# A nanobody against a mycobacterial helix-turn-helix protein

A threonine near the C-terminus stood out on the target, a helix-turn-helix family protein from Mycobacteriaceae: all three CDR loops of the starting nanobody met there. Every structure and every effect on binding described here came from computational prediction, and none was measured.

Target sequence: MTGRTPSSERVARTQAVRLGAALRQARESRGWSRDRLGRETGLASNTIRAIERAGTSEPGFFTVAAIARALEIGLAELYTLPN

Starting nanobody: QLQLVESGGGLVQPGGSLRLSCEASGFTSNILTNYWYRQAPGKQRELVAFIFSSGATNYADSVKGRFTISRDNAKNTVYLQMNSLRPEDTAIYYCVTAQRRGSGAREYWGKGTPVTVSS

Folding the sequences together gives this model.
């Protein structure tokens, strides 16, 4: 059983979209390809692409943290993503 | 405590440019994120751009390539450079700041500065 209601799913999807866009734009501002970020994080480029495209509503915490760390974004800053 | 004052709004023709400023005063330590929002009459408020304390920026699709957010930490001022303005950019623009408070963060809002893009 998931505990997720329809409105909770919309909130999670919105947050995933905001997160993906922020990470993508931070990567692009550094001039990094997804392959470059993949090398910096140990993640597959398709995993990074899925997160950036909001392919899932709730990417794994450690995956997001690795990307943020490589892009020098603090986790406290990610908490401030707009809804 | 933290106070934000926007300036630089006004009337401009389509294709023109404006630079908005947002000066922070009071207790300005531990700022995490600076945002610009806008709200046109009868519409929902929308995010325009933000900048993390790390310097990483994010833009709404509708303004990407035309607007630039930046920050001058020495002046406690955040800017929004708006180029190639369109009538659809007409709105009241709000400066917003998220500041670390204890284990969380608190958002502070400016009063807004109006921007009108019209011939």

Residues are numbered sequentially along each chain, without an antibody numbering scheme. Each mutation was made on the incumbent, the best design up to that point.

## Trial 1: Ser54→Leu

Binder Ser54, in CDR2, made a backbone hydrogen bond to target Glu77. With leucine there, predicted affinity fell sharply. No reliable pose emerged, but a bulky side chain may have crowded the loop away from Glu77.

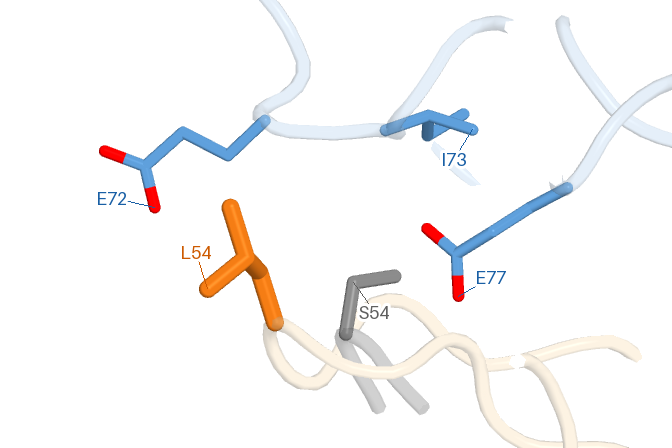
Ser54→Leu, with the old side chain gray, the new one orange, and target Glu72, Ile73 and Glu77 blue. Only one of the repeated predictions is pictured each time, with dashes for its possible hydrogen bonds; a bond that most other predictions lack is treated as absent in the text.

## Trial 2: Asn58→Lys

Lysine replaced CDR2 Asn58, which hydrogen-bonded to the backbone of target Ala21 and lay against Gln25. The result was a large predicted loss, with the binding mode left uncertain. A long, charged side chain probably suited this helix surface poorly.

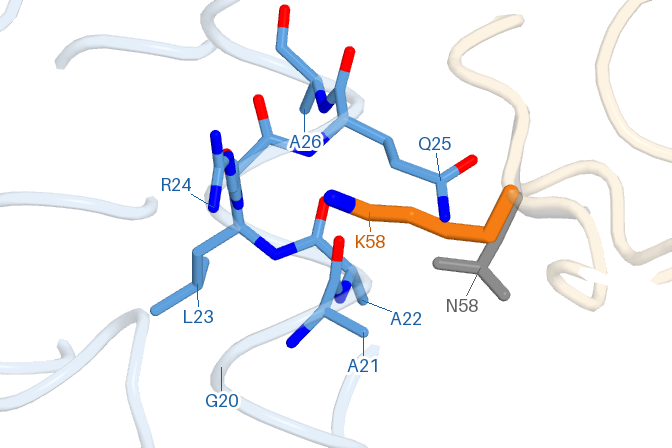
Asn58→Lys, overlaid on the earlier pose, near target Ala21, Ala22 and Gln25.

## Trial 3: Leu32→Thr

Leu32 in CDR1 rested on target Thr80. The threonine variant scored far below the incumbent and could not be placed with confidence. Being shorter and branched at the beta carbon, threonine may have failed to reproduce leucine's fit.

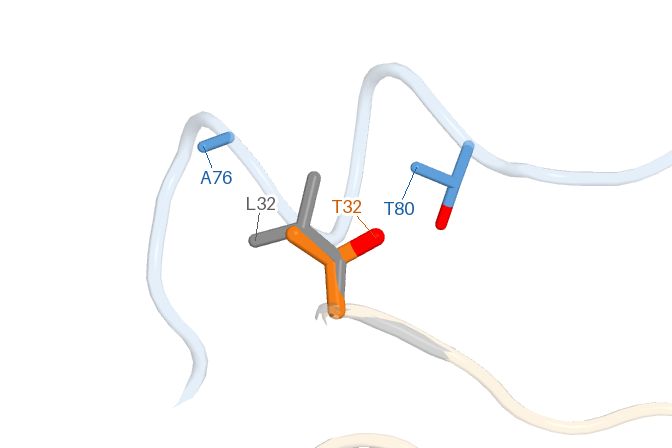
Leu32→Thr, overlaid on the earlier pose, beside target Ala76 and Thr80.

## Trial 4: Ala105→Thr

This mutation enlarged CDR3 Ala105, which only grazed target Thr80. Predicted affinity was much lower, and the complex was poorly defined. So marginal a contact did not explain the size of the loss.

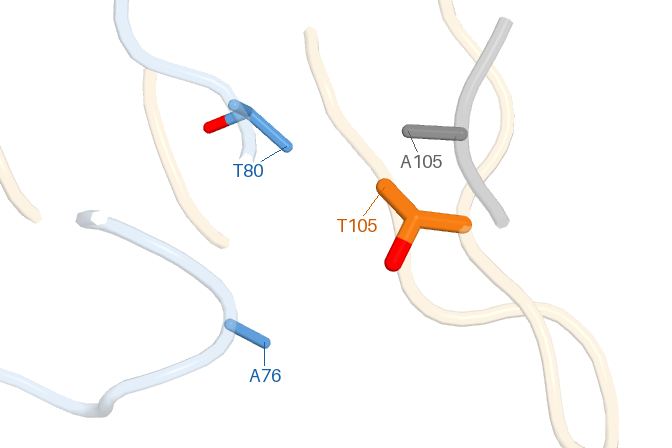
Ala105→Thr, with target Ala76 and Thr80.

## Trial 5: Phe52→Leu

The ring of CDR2 Phe52 nestled among target Ile73, Glu77, Leu78 and Leu81. Exchanging it for leucine brought a steep predicted loss and no dependable pose. Leucine kept the hydrophobic character but probably could not cover this patch as a broad, flat ring did.

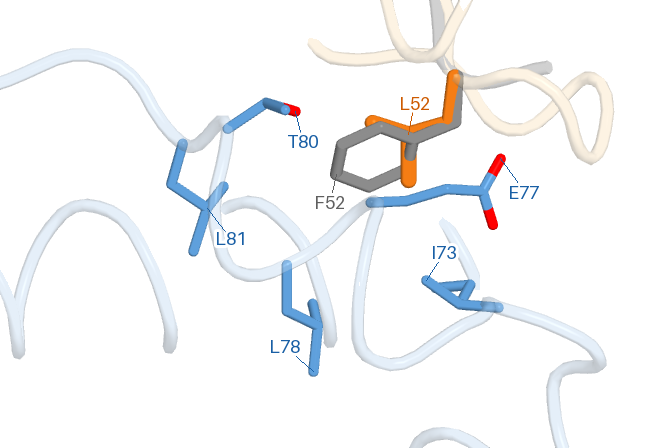
Phe52→Leu, overlaid on the earlier pose, among target Ile73, Glu77, Leu78 and Leu81.

## Trial 6: Ser53→Tyr

Ser53 in CDR2 hydrogen-bonded to target Glu77 through both backbone and side chain. Predicted affinity rose with tyrosine, and this variant became the incumbent.

Tyr53 kept only the backbone bond, while contacts shifted elsewhere. Binder Leu32 reached target Ala76, binder Phe50 met target Arg18, and a backbone hydrogen bond to target Gln25 passed from binder Tyr59 to Thr57. Binder Ala56 left target Ile73, and binder Asn58 lost its bond to target Ala21. The gain may therefore have come from a resettling of the interface, since the ring itself added no evident contact.

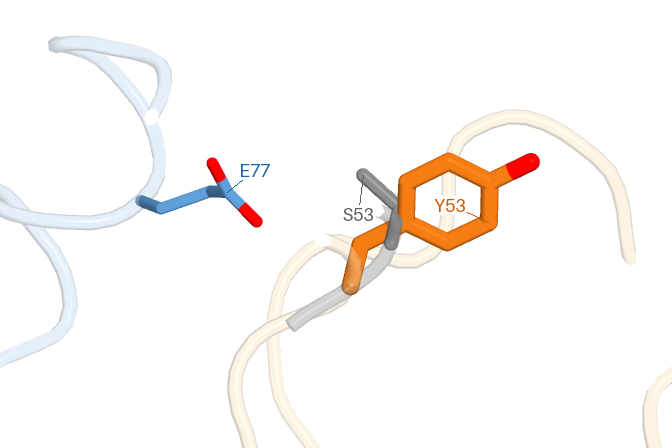
Ser53→Tyr, beside target Glu77.

## Trial 7: Phe50→Leu

In the Tyr53 incumbent, CDR2 Phe50 touched target Arg18, Leu81 and Pro82. Leucine sent predicted affinity far lower and left the pose in doubt. The smaller side chain probably could not bridge the Arg18 helix and the target's C-terminal tail.

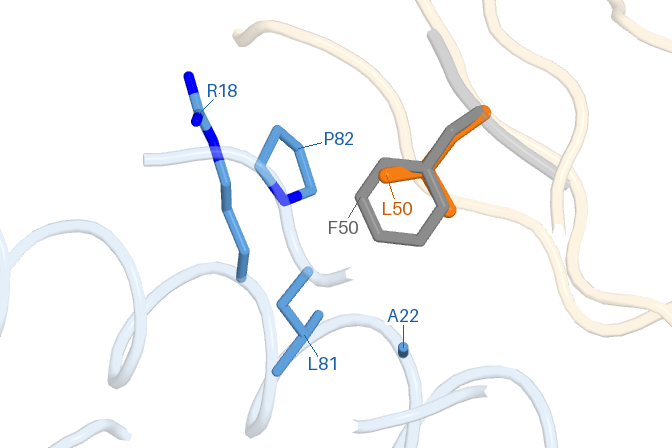
Phe50→Leu, overlaid on the earlier pose, with target Arg18, Ala22, Leu81 and Pro82.

## Trial 8: Leu32→Ile

Binder Leu32, now against target Ala76 as well as Thr80, was changed to its isomer. A large predicted loss followed, without a trustworthy pose. Isoleucine shares threonine's beta branching, so the two results suggested that leucine's shape mattered and hydrophobicity alone was insufficient.

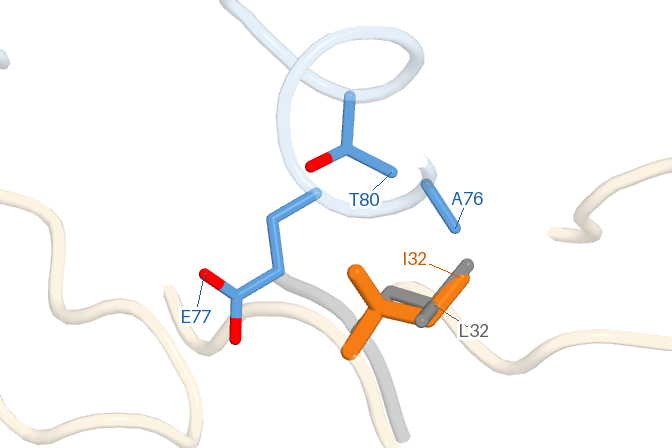
Leu32→Ile, near target Ala76, Glu77 and Thr80.

## Trial 9: Thr33→Leu

Thr33 in CDR1 formed a hydrogen bond with target Thr80. With leucine, the design scored far below the incumbent, and its contacts could not be assigned reliably. The missing hydroxyl, the added bulk or both may have been responsible.

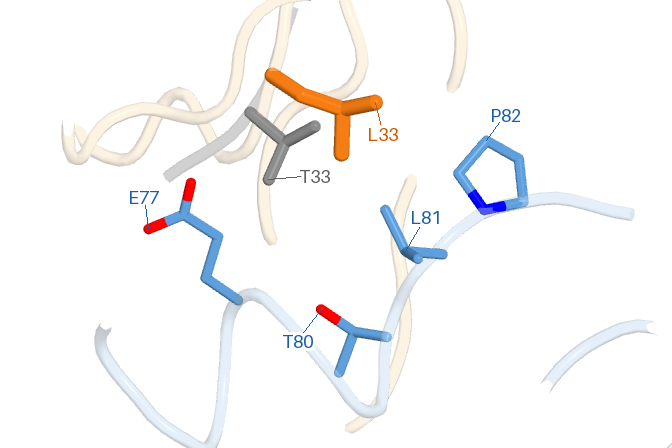
Thr33→Leu, with target Glu77, Thr80, Leu81 and Pro82.

## Trial 10: Tyr35→Leu

Tyr35 in CDR1 hydrogen-bonded to the backbone of target Thr80 and leaned on Pro82. Predicted affinity fell heavily on mutation to leucine. The pose was uncertain, but leucine offered neither a hydroxyl for the backbone nor a ring for the proline, a plausible cause.

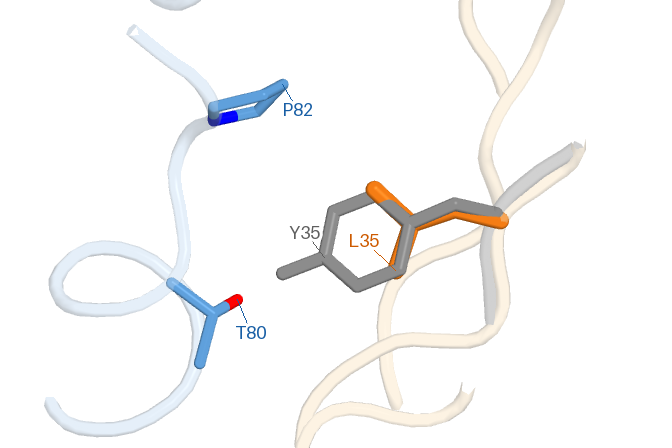
Tyr35→Leu, overlaid on the earlier pose, beside target Thr80 and Pro82.

## Trial 11: Asn58→Asp

In this incumbent, binder Asn58 hydrogen-bonded to the backbone of target Arg18. Aspartate produced a large predicted loss and no well-defined complex. It matches asparagine in size but cannot donate a side-chain hydrogen bond. Since lysine had also fared badly, the cost of partly burying a charge was a possible common cause.

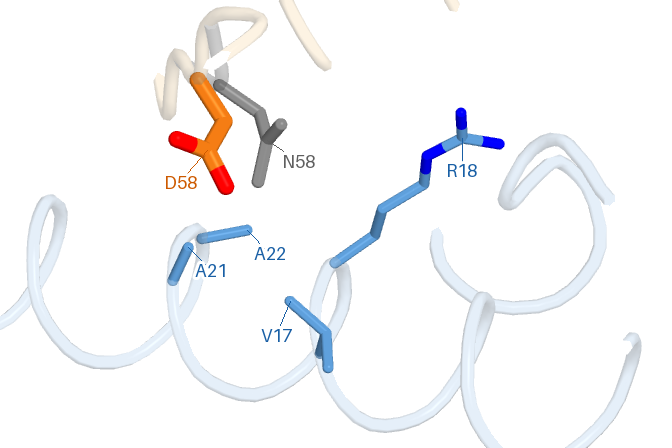
Asn58→Asp, overlaid on the earlier pose, near target Val17, Arg18, Ala21 and Ala22.

## Trial 12: Tyr35→Thr

Threonine put a small polar side chain in place of binder Tyr35, the partner of target Pro82 and the Thr80 backbone. Predicted affinity was far lower. Thr35 still touched Pro82 but lost the hydrogen bond, probably because its hydroxyl could not reach. Binder Ala56 regained target Ile73, while binder Phe50 and Asn58 lost their contacts with target Arg18, and binder Thr57 its bond to target Gln25.

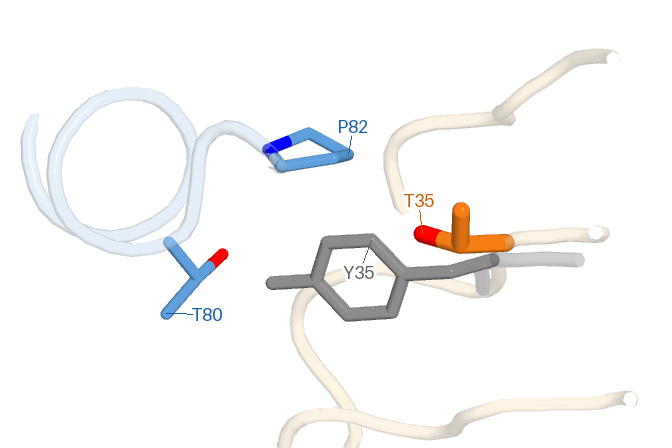
Tyr35→Thr, with target Thr80 and Pro82.

## Trial 13: Phe52→Tyr

This mutation added a hydroxyl to binder Phe52, in its niche among target Ile73, Glu77, Leu78 and Leu81. The variant scored far below the incumbent, with no convincing placement. The hydroxyl may have lacked room or a polar partner. Together with the leucine result, this suggested a close fit to phenylalanine.

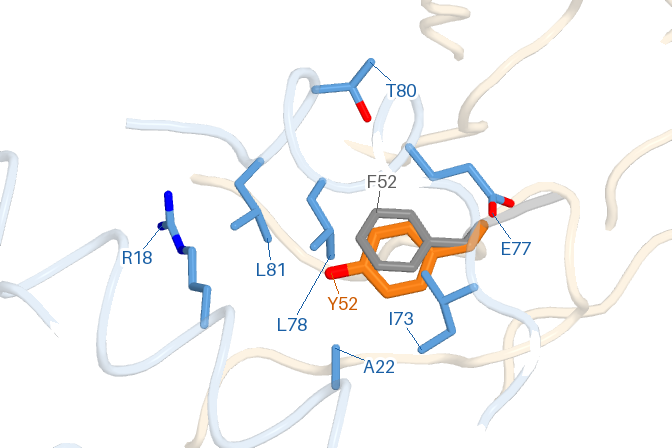
Phe52→Tyr, overlaid on the earlier pose, among target Ile73, Glu77, Leu78 and Leu81.

## Trial 14: Thr33→Arg

Arginine replaced binder Thr33, the hydrogen-bond partner of target Thr80. The predicted loss was large, and the pose unreliable. Arginine can donate hydrogen bonds, but like leucine it was probably too big for a position suited to a short polar group.

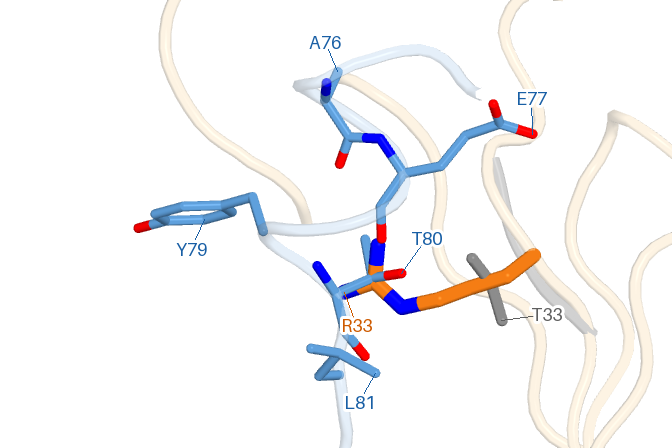
Thr33→Arg, overlaid on the earlier pose, near target Ala76, Glu77 and Thr80.

## Trial 15: Asn58→Phe

An aromatic ring took the place of binder Asn58, which bonded to the backbone of target Arg18. Predicted affinity rose, and Phe58 joined Tyr53 in the incumbent.

The ring lay against target Arg18 and Ala21, and binder Ala56 picked up a contact with target Ala22. Alanines leave a helix face flat and nonpolar, and arginine has an aliphatic stem. Covering that surface with an uncharged ring was apparently worth more than the hydrogen bond, consistent with the losses for lysine and aspartate.

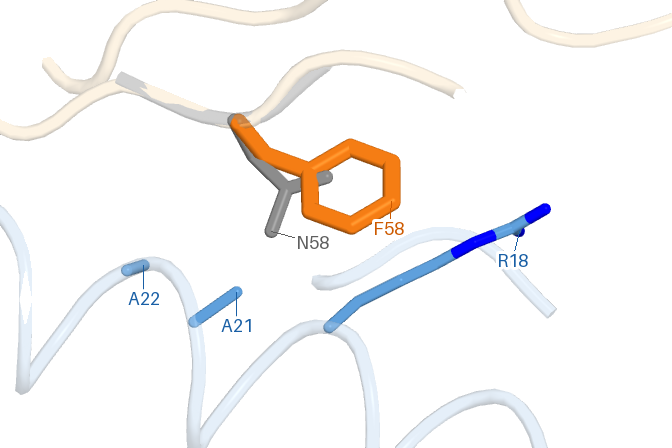
Asn58→Phe, beside target Arg18, Ala21 and Ala22.

## Trial 16: Ser54→Asp

By now binder Ser54 touched target Ile73 and bonded to Glu77 through both backbone and side chain. Aspartate lowered predicted affinity sharply and gave no secure pose. Repulsion from Glu77 was a likely contributor, and the earlier leucine result suggested that space was also limited.

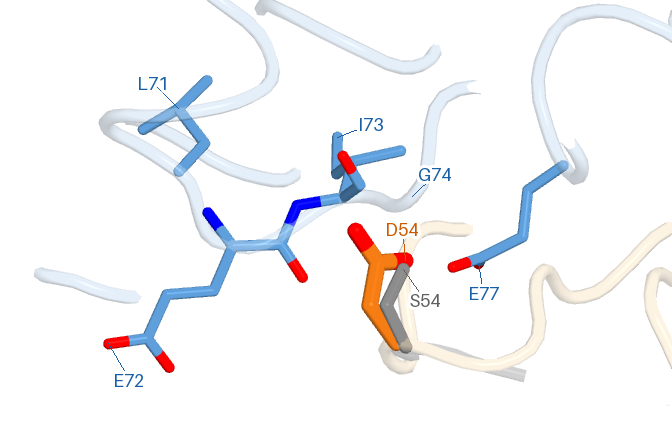
Ser54→Asp, overlaid on the earlier pose, near target Glu72, Ile73 and Glu77.

## The resulting design

The best design carried Ser53→Tyr and Asn58→Phe, both in CDR2. Its predicted affinity was far higher than that of the starting nanobody, and its interface was modelled with confidence.

Final nanobody: QLQLVESGGGLVQPGGSLRLSCEASGFTSNILTNYWYRQAPGKQRELVAFIFYSGATFYADSVKGRFTISRDNAKNTVYLQMNSLRPEDTAIYYCVTAQRRGSGAREYWGKGTPVTVSS

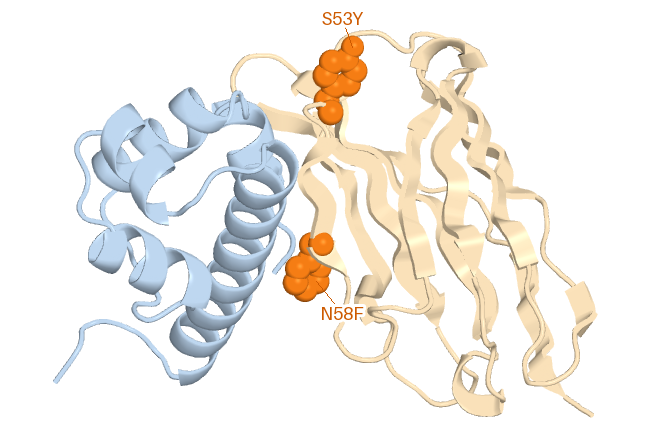
The final complex, with the target pale blue, the binder pale orange, and the Tyr53 and Phe58 side chains as orange spheres.

## What this target wants from a binder

The predictions favored aromatic CDR2 side chains over the target's nonpolar surface: Phe52 among Ile73, Leu78 and Leu81, Phe50 between the Arg18 helix and the tail, and Phe58 on Arg18 and Ala21. Next to target Glu77, they preferred tyrosine at binder position 53 and a small, neutral serine at 54. Around target Thr80, they favored the shape of binder Leu32, the short hydroxyl side chain of Thr33 and the long reach of Tyr35, with alanine retained at 105.

They disfavored leucine in place of the rings at 35, 50 and 52, a hydroxyl on Phe52, beta branching at 32, bulk at 33 or 54, an acid at 54, and either charge at 58. Most of those variants lacked a reliable pose, so the preferences were clearer than their causes. Even conservative mutations at this interface carried large predicted losses.